The target is a CbiX/SirB N-terminal domain-containing protein from Desulfomicrobiaceae.

Target sequence: MHGWIVLAHGSREPRARESFERLVARLGTMVPDRTVVPAYFSLGEPDLPTQVGSLAAAGVRHIRILPLFLLDGVHLRRDIPALVAELAQRWPAVEVRLEPGLHDDPGLLALLAQRLRG

Starting nanobody, numbered sequentially along the chain: QVQLVESGGGLVRPGGSLRLSCAASGSTSGIYTMGWYRQAPGKQRELVARIILSYVKDYADSVKGRFTISRDNAKNAVYLQMNSLKPEDTAVYYCNARVFSAGGTQYWGQGTQVTVSS

Modelled complex:
Amino acid sequence: MHGWIVLAHGSREPRARESFERLVARLGTMVPDRTVVPAYFSLGEPDLPTQVGSLAAAGVRHIRILPLFLLDGVHLRRDIPALVAELAQRWPAVEVRLEPGLHDDPGLLALLAQRLRG
Amino acid sequence: QVQLVESGGGLVRPGGSLRLSCAASGSTSGIYTMGWYRQAPGKQRELVARIILSYVKDYADSVKGRFTISRDNAKNAVYLQMNSLKPEDTAVYYCNARVFSAGGTQYWGQGTQVTVSS
Repeated sequence: MHGWIVLAHGSREPRARESFERLVARLGTMVPDRTVVPAYFSLGEPDLPTQVGSLAAAGVRHIRILPLFLLDGVHLRRDIPALVAELAQRWPAVEVRLEPGLHDDPGLLALLAQRLRG
Repeated sequence: QVQLVESGGGLVRPGGSLRLSCAASGSTSGIYTMGWYRQAPGKQRELVARIILSYVKDYADSVKGRFTISRDNAKNAVYLQMNSLKPEDTAVYYCNARVFSAGGTQYWGQGTQVTVSS
């Protein structure tokens, strides 16, 4: 059974968190044969370790983490991979895989180019 | 189980400094985040600073540039250096630890009072 975590950095602003959570819920309706849940790296609940633990407790054995990050910063290059490596050690029966960020995704670039053309 | 003991609180004049300490004992190997929260009378508890793993640091906007969090993994301790203290920093400061678990377990210290007044 496969689960997807959409991972945001987080925000102290409740409206920003609600917007992200609504986005993830909409994604879940677009791929109804997938379990899709949100998590926050820092500023919000649940955080990534909590959500991984919740999915594992629910019987999920393959977890894919999609970082909703537009820039290839130190969190994406170092901090999140380090946390994922620790999670894989703590849940050895669960395959945890970190997906690439969006910063060079061809689909994102196509969307942005479309918007720039008007 | 994890036990957290805070120390270093007290009374200080505006512009002064304090250093809070928190020592963790018990089953500490599963701790992935340690941090400080504060609660003023009549307010909700709010995040002040946290350190994820050994090096990722987050701060409340109101304390950035004035407060510094650090962690000593060998001693299982976390510290909060508070400089340029203001009356609005007056609160009970609580140490917090998050551990890897299925349900996202957190532990809290008993709190230490910080009072900033003339």

All structures and outcomes here are computed rather than measured, so real binding may differ.

The first design combines G30N in CDR1 with L53M and Y55F in CDR2, and predicted affinity rises. G30 only grazes the target's R90, whereas asparagine hydrogen-bonds to it. The longer M53 keeps target L83 and trades A82 for E86, while F55 rests against target D79 as the tyrosine did. No single edit can take the credit, and all three pass into the incumbent.

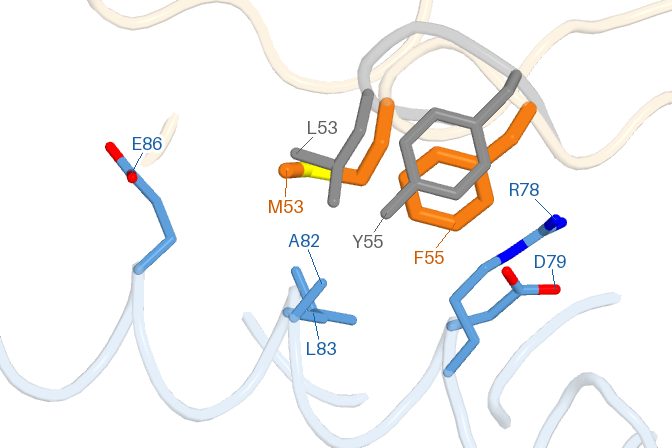
Y55F and L53M near target D79, A82, L83 and E86, with old side chains gray, new ones orange and target residues blue. Dashes in these pictures mark polar contacts in a single prediction; a bond that most other predictions lack is treated as absent in the text.

With Y32I in CDR1 and S101D and A102D in CDR3, predicted affinity falls sharply. The model cannot place this binder reliably. Isoleucine cannot make Y32's hydrogen bond to target D47, and the aspartates add charge where S101 brushes target G53 and W91 and A102 pairs backbones with target S54. Any of these could be responsible.

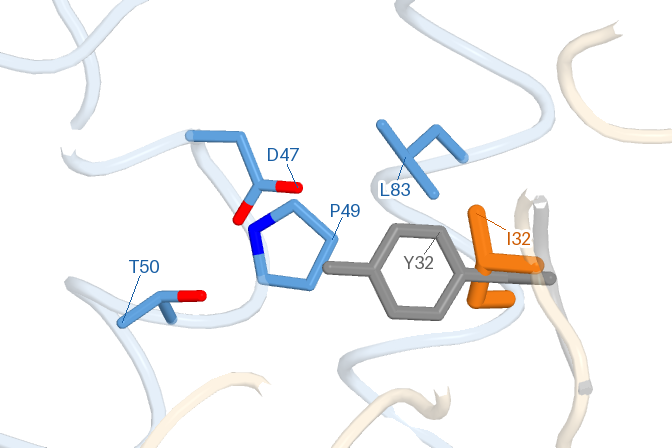
Y32I laid onto the earlier pose, with target D47, P49, T50 and L83.

D58S, in CDR2, comes out far behind the incumbent in the prediction. D58 hydrogen-bonds to S42 in a target loop, and with serine no dependable binding mode emerges. The shorter, neutral side chain probably cannot replace the carboxylate.

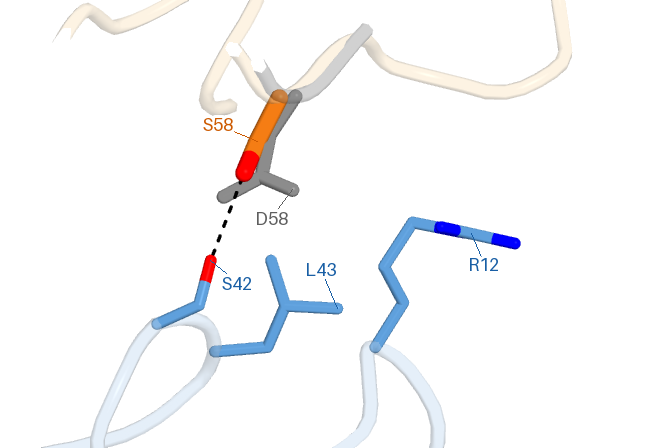
D58S with target R12, S42 and L43.

S101N on its own brings a large fall in predicted affinity. The binder's placement becomes uncertain, although S101 has only glancing contact with target G53 and W91. Those contacts do not explain the loss; CDR3 may need a small residue here.

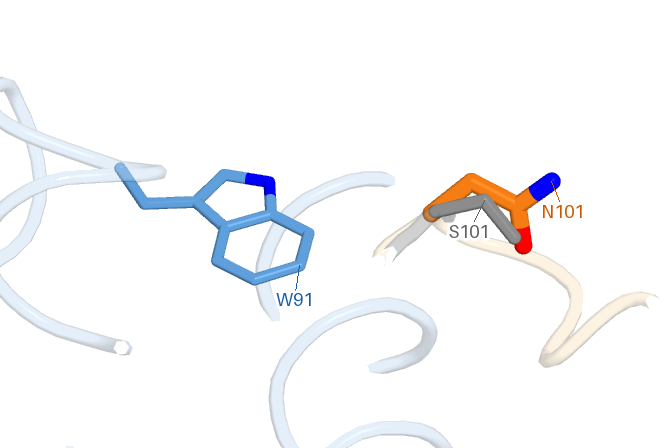
S101N beside target W91.

S29R, F55I and F100A, one edit in each CDR, together finish far behind in the prediction. In the incumbent, S29's backbone bonds to target R90, F55 lies against D79, and F100 sits among P49, E86, L87 and R90. The model finds no convincing complex. Losing the F100 ring is a plausible cause, but it is not isolated here.

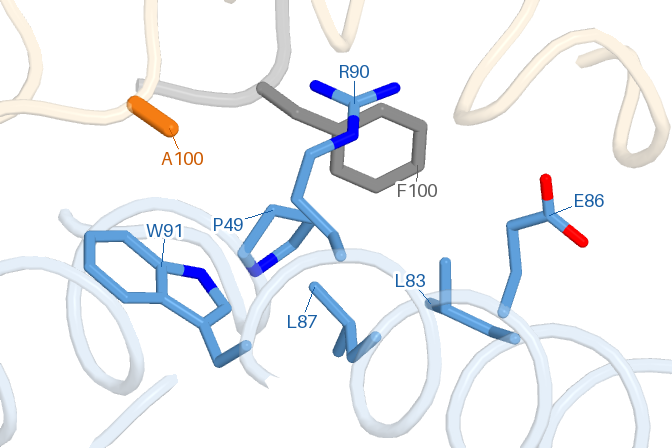
F100A with target P49, L83, E86, L87, R90 and W91.

For F100M alone, predicted affinity drops steeply. Methionine is still hydrophobic, yet the binder has no reliable placement. A flexible chain may be a poor substitute for a flat ring between target P49, L87 and the aliphatic stems of E86 and R90.

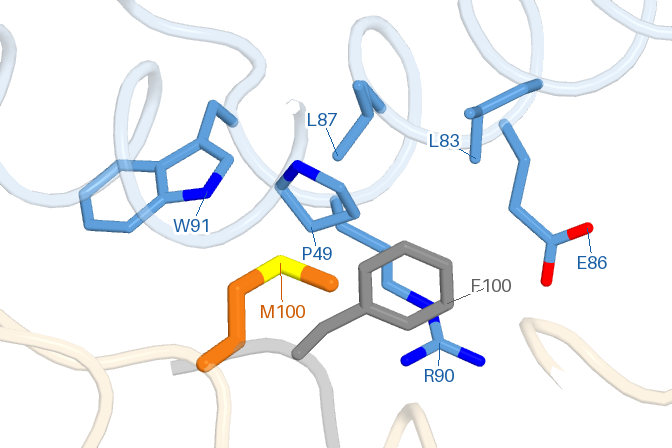
F100M with target P49, L83, E86, L87, R90 and W91.

F100Y also lands far behind in the prediction. The ring remains and only a hydroxyl is added, but the docking is again uncertain. Taken with methionine, this suggests a snug site that suits both the shape and the nonpolar tip of phenylalanine.

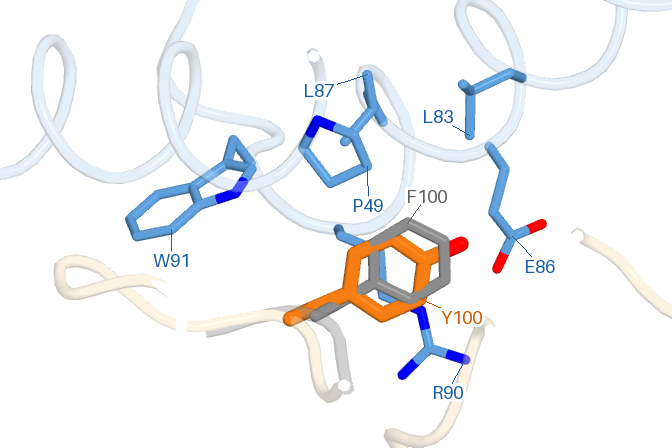
F100Y with target P49, L83, E86, L87, R90 and W91.

With Y32H in CDR1, predicted affinity rises. The smaller ring stays against target P49 but leaves D47 and hydrogen-bonds to T50, and the whole binder shifts. Its framework L47 now meets target L43, its I52 meets target F41, and its R50 bonds to the F41 backbone. In exchange, binder S29 and Y59 lose their backbone bonds to target R90 and R12, and F100 leaves E86. The benefit may therefore come from the new seating as much as from histidine itself. This design becomes the incumbent.

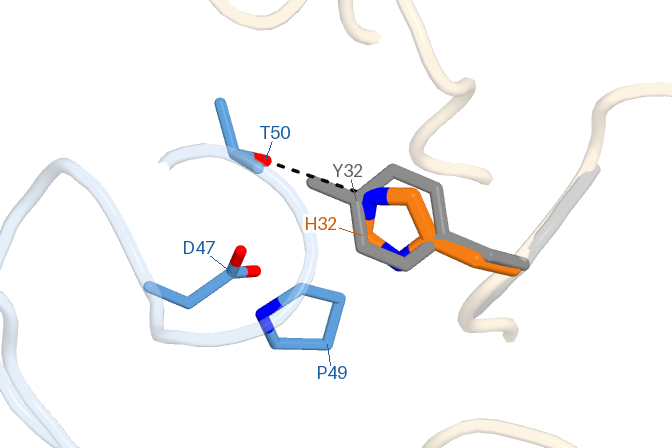
Y32H with target D47, P49 and T50, the old binder laid onto the new pose.

S54R, in CDR2, lowers predicted affinity. The binder's S54 hydrogen-bonds to target E86 through both backbone and side chain. Arginine keeps the backbone bond, forms a salt bridge with E86 and reaches target Q89, while binder V56 gains contact with A82. These added contacts do not explain the decline, though ordering and desolvating a long charged chain may cost more than it returns.

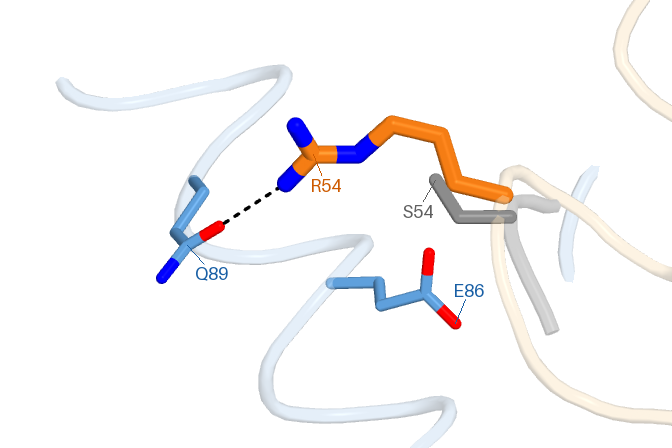
S54R with target E86 and Q89.

T33W in CDR1 comes out far behind in the prediction. T33 only skims target P49, and with tryptophan the model settles on no trustworthy arrangement. The indole is probably too bulky, so light contact need not mean spare room.

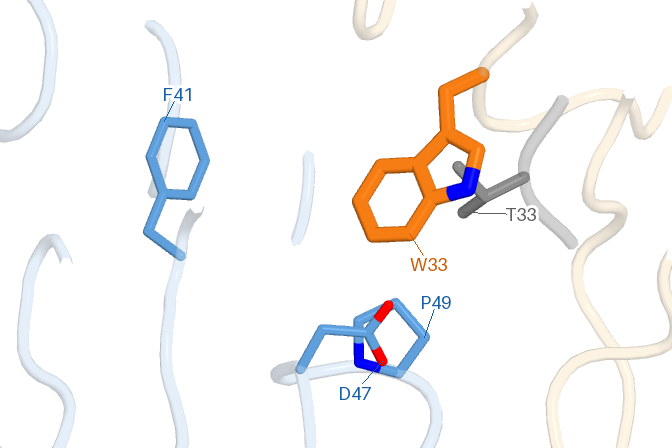
T33W with target F41, D47 and P49.

Restoring tyrosine in CDR2 with F55Y leaves predicted affinity about level. In the shifted pose F55 lies against target A82 and E86, while tyrosine retains only E86. Either ring seems acceptable, and the incumbent keeps phenylalanine.

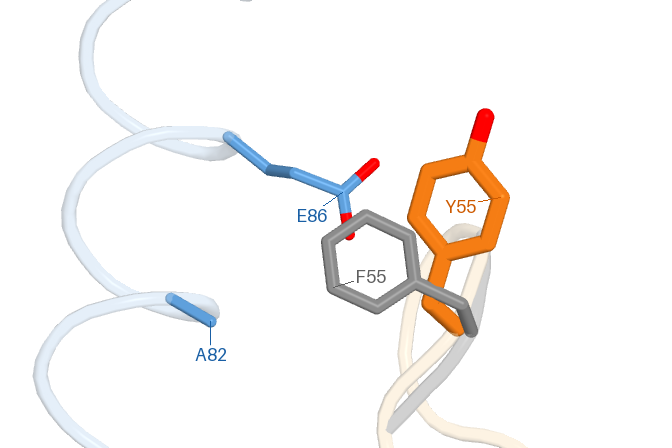
F55Y with target A82 and E86.

S54K sends predicted affinity far down. Both of serine's hydrogen bonds to target E86 disappear, and lysine finds no lasting partner. Together with arginine, this suggests that a compact hydrogen-bond donor suits the position better than a long positive chain, despite the neighbouring acid.

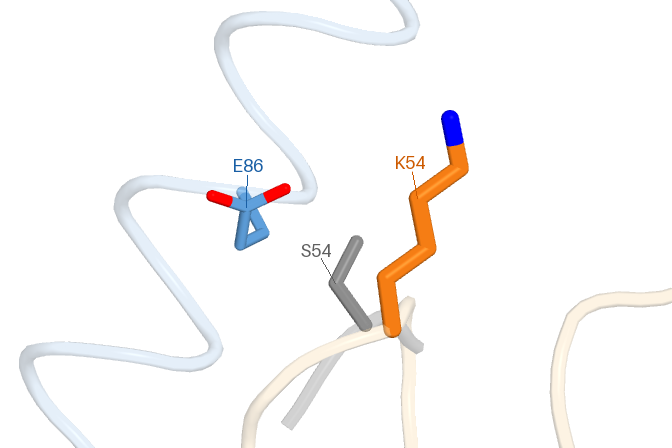
S54K beside target E86.

The combination of I52V and F55Y in CDR2 with S101A in CDR3 falls behind in the prediction. Valine keeps target P49 and L83 but no longer reaches F41. Y55 again gives up A82, and A101 brushes target T50 and S54 just as serine does. Since F55Y alone is neutral, the lost F41 contact is the likeliest cause, although S101A cannot be excluded.

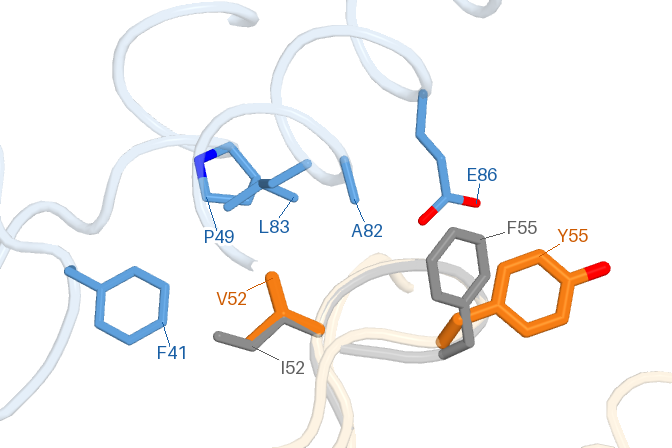
I52V and F55Y with target F41, P49, A82, L83 and E86.

With H32I, S54N and S101N, predicted affinity falls heavily. The resulting complex is too uncertain to interpret. Isoleucine cannot supply H32's hydrogen bond to target T50, and asparagine replaces the serine that holds target E86. S101N was already damaging alone in the earlier pose, so the other edits cannot be judged separately.

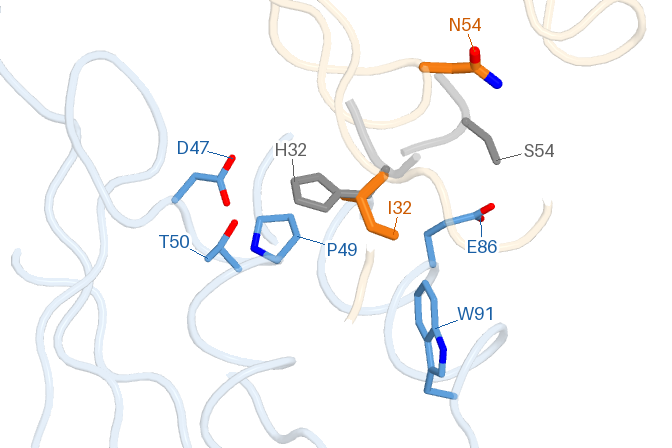
H32I and S54N with target D47, P49, T50, E86 and W91.

R50S and I52S in CDR2, joined by R98G in CDR3, trail far behind in the prediction. The edits remove R50's bonds to target D47 and the F41 backbone, I52's nonpolar contact with F41, P49 and L83, and R98's salt bridges to E45 and D47. No credible pose remains, and the share of each loss is unknown.

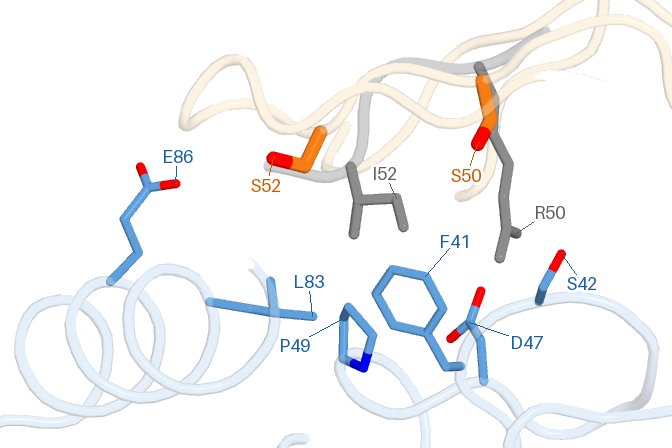
I52S and R50S laid onto the earlier pose, with target F41, S42, D47, P49, L83 and E86.

R50K, in CDR2, comes out ahead in the prediction. Lysine gives up the salt bridge to target D47 and the bond to the F41 backbone, and instead lies against target S42 and bonds to its backbone. The slimmer side chain may fit this loop better, while binder R98 still pairs with D47. K50 joins the incumbent.

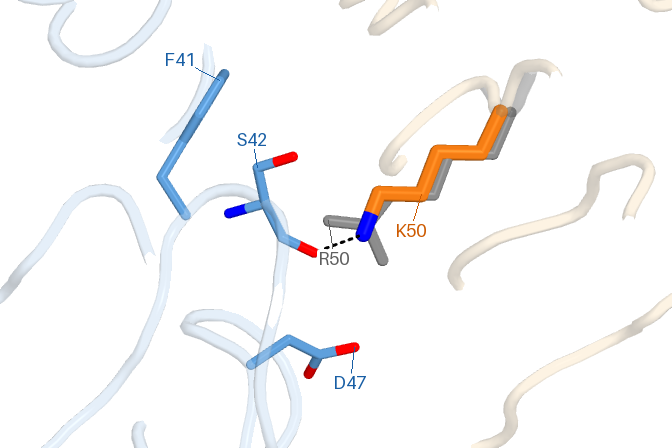
R50K with target F41, S42 and D47.

Returning to leucine in CDR2 with M53L causes a large fall in predicted affinity. M53 spans target P49, L83, E86 and L87, whereas leucine reaches only E86 and L87. Binder K50 picks up a bond to the target's F41 backbone, which does not compensate. Methionine's unbranched length appears to matter in this pose, and it stays.

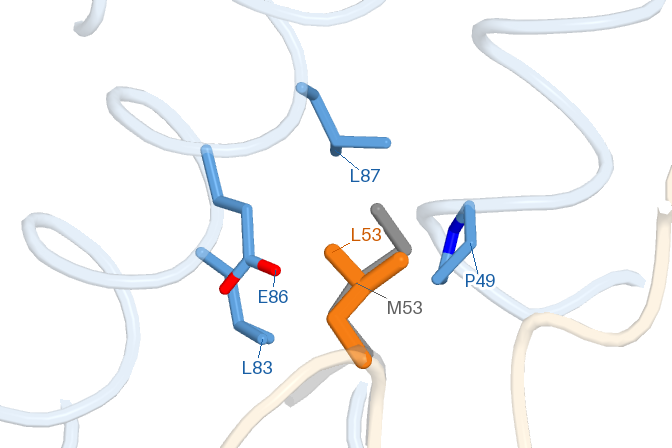
M53L with target P49, L83, E86 and L87.

The best design carries G30N, Y32H, R50K, L53M and Y55F. It is far ahead of the starting nanobody in the prediction, with a confidently modelled interface.

Final sequence: QVQLVESGGGLVRPGGSLRLSCAASGSTSNIHTMGWYRQAPGKQRELVAKIIMSFVKDYADSVKGRFTISRDNAKNAVYLQMNSLKPEDTAVYYCNARVFSAGGTQYWGQGTQVTVSS

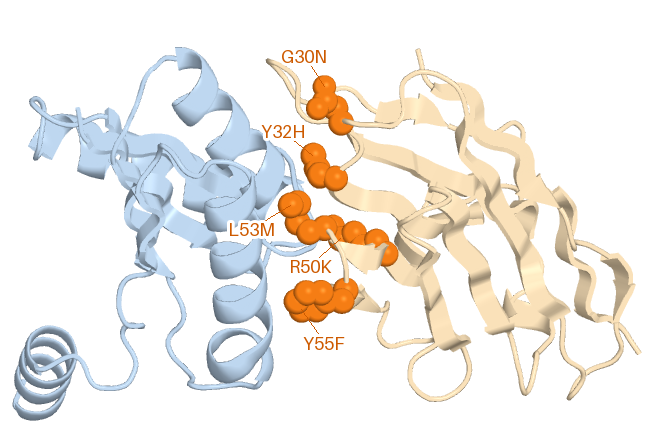
The final complex, with the target pale blue, the binder pale orange and side chains that differ from the start as orange spheres.

The predictions favor a binder that covers the target's nonpolar F41, P49, L83 and L87 with closely fitted side chains: phenylalanine at 100, methionine at 53 and probably isoleucine at 52, with V56 alongside. Binder position 55 accepts phenylalanine or tyrosine. Around this core, the favored polar contacts join binder H32 to target T50, S54 to E86, and both K50 and D58 to S42. Binder N30 also bonds to target R90, R98 bridges to E45 and D47, and Q106 bonds to E45, though none of these is tested alone.

The predictions disfavor tryptophan at binder position 33, long positive chains at 54, serine at 58 and asparagine at 101, as well as seemingly mild swaps to leucine at 53 or to methionine or tyrosine at 100. On this target, modelled affinity appears to depend more on side-chain fit than on extra salt bridges.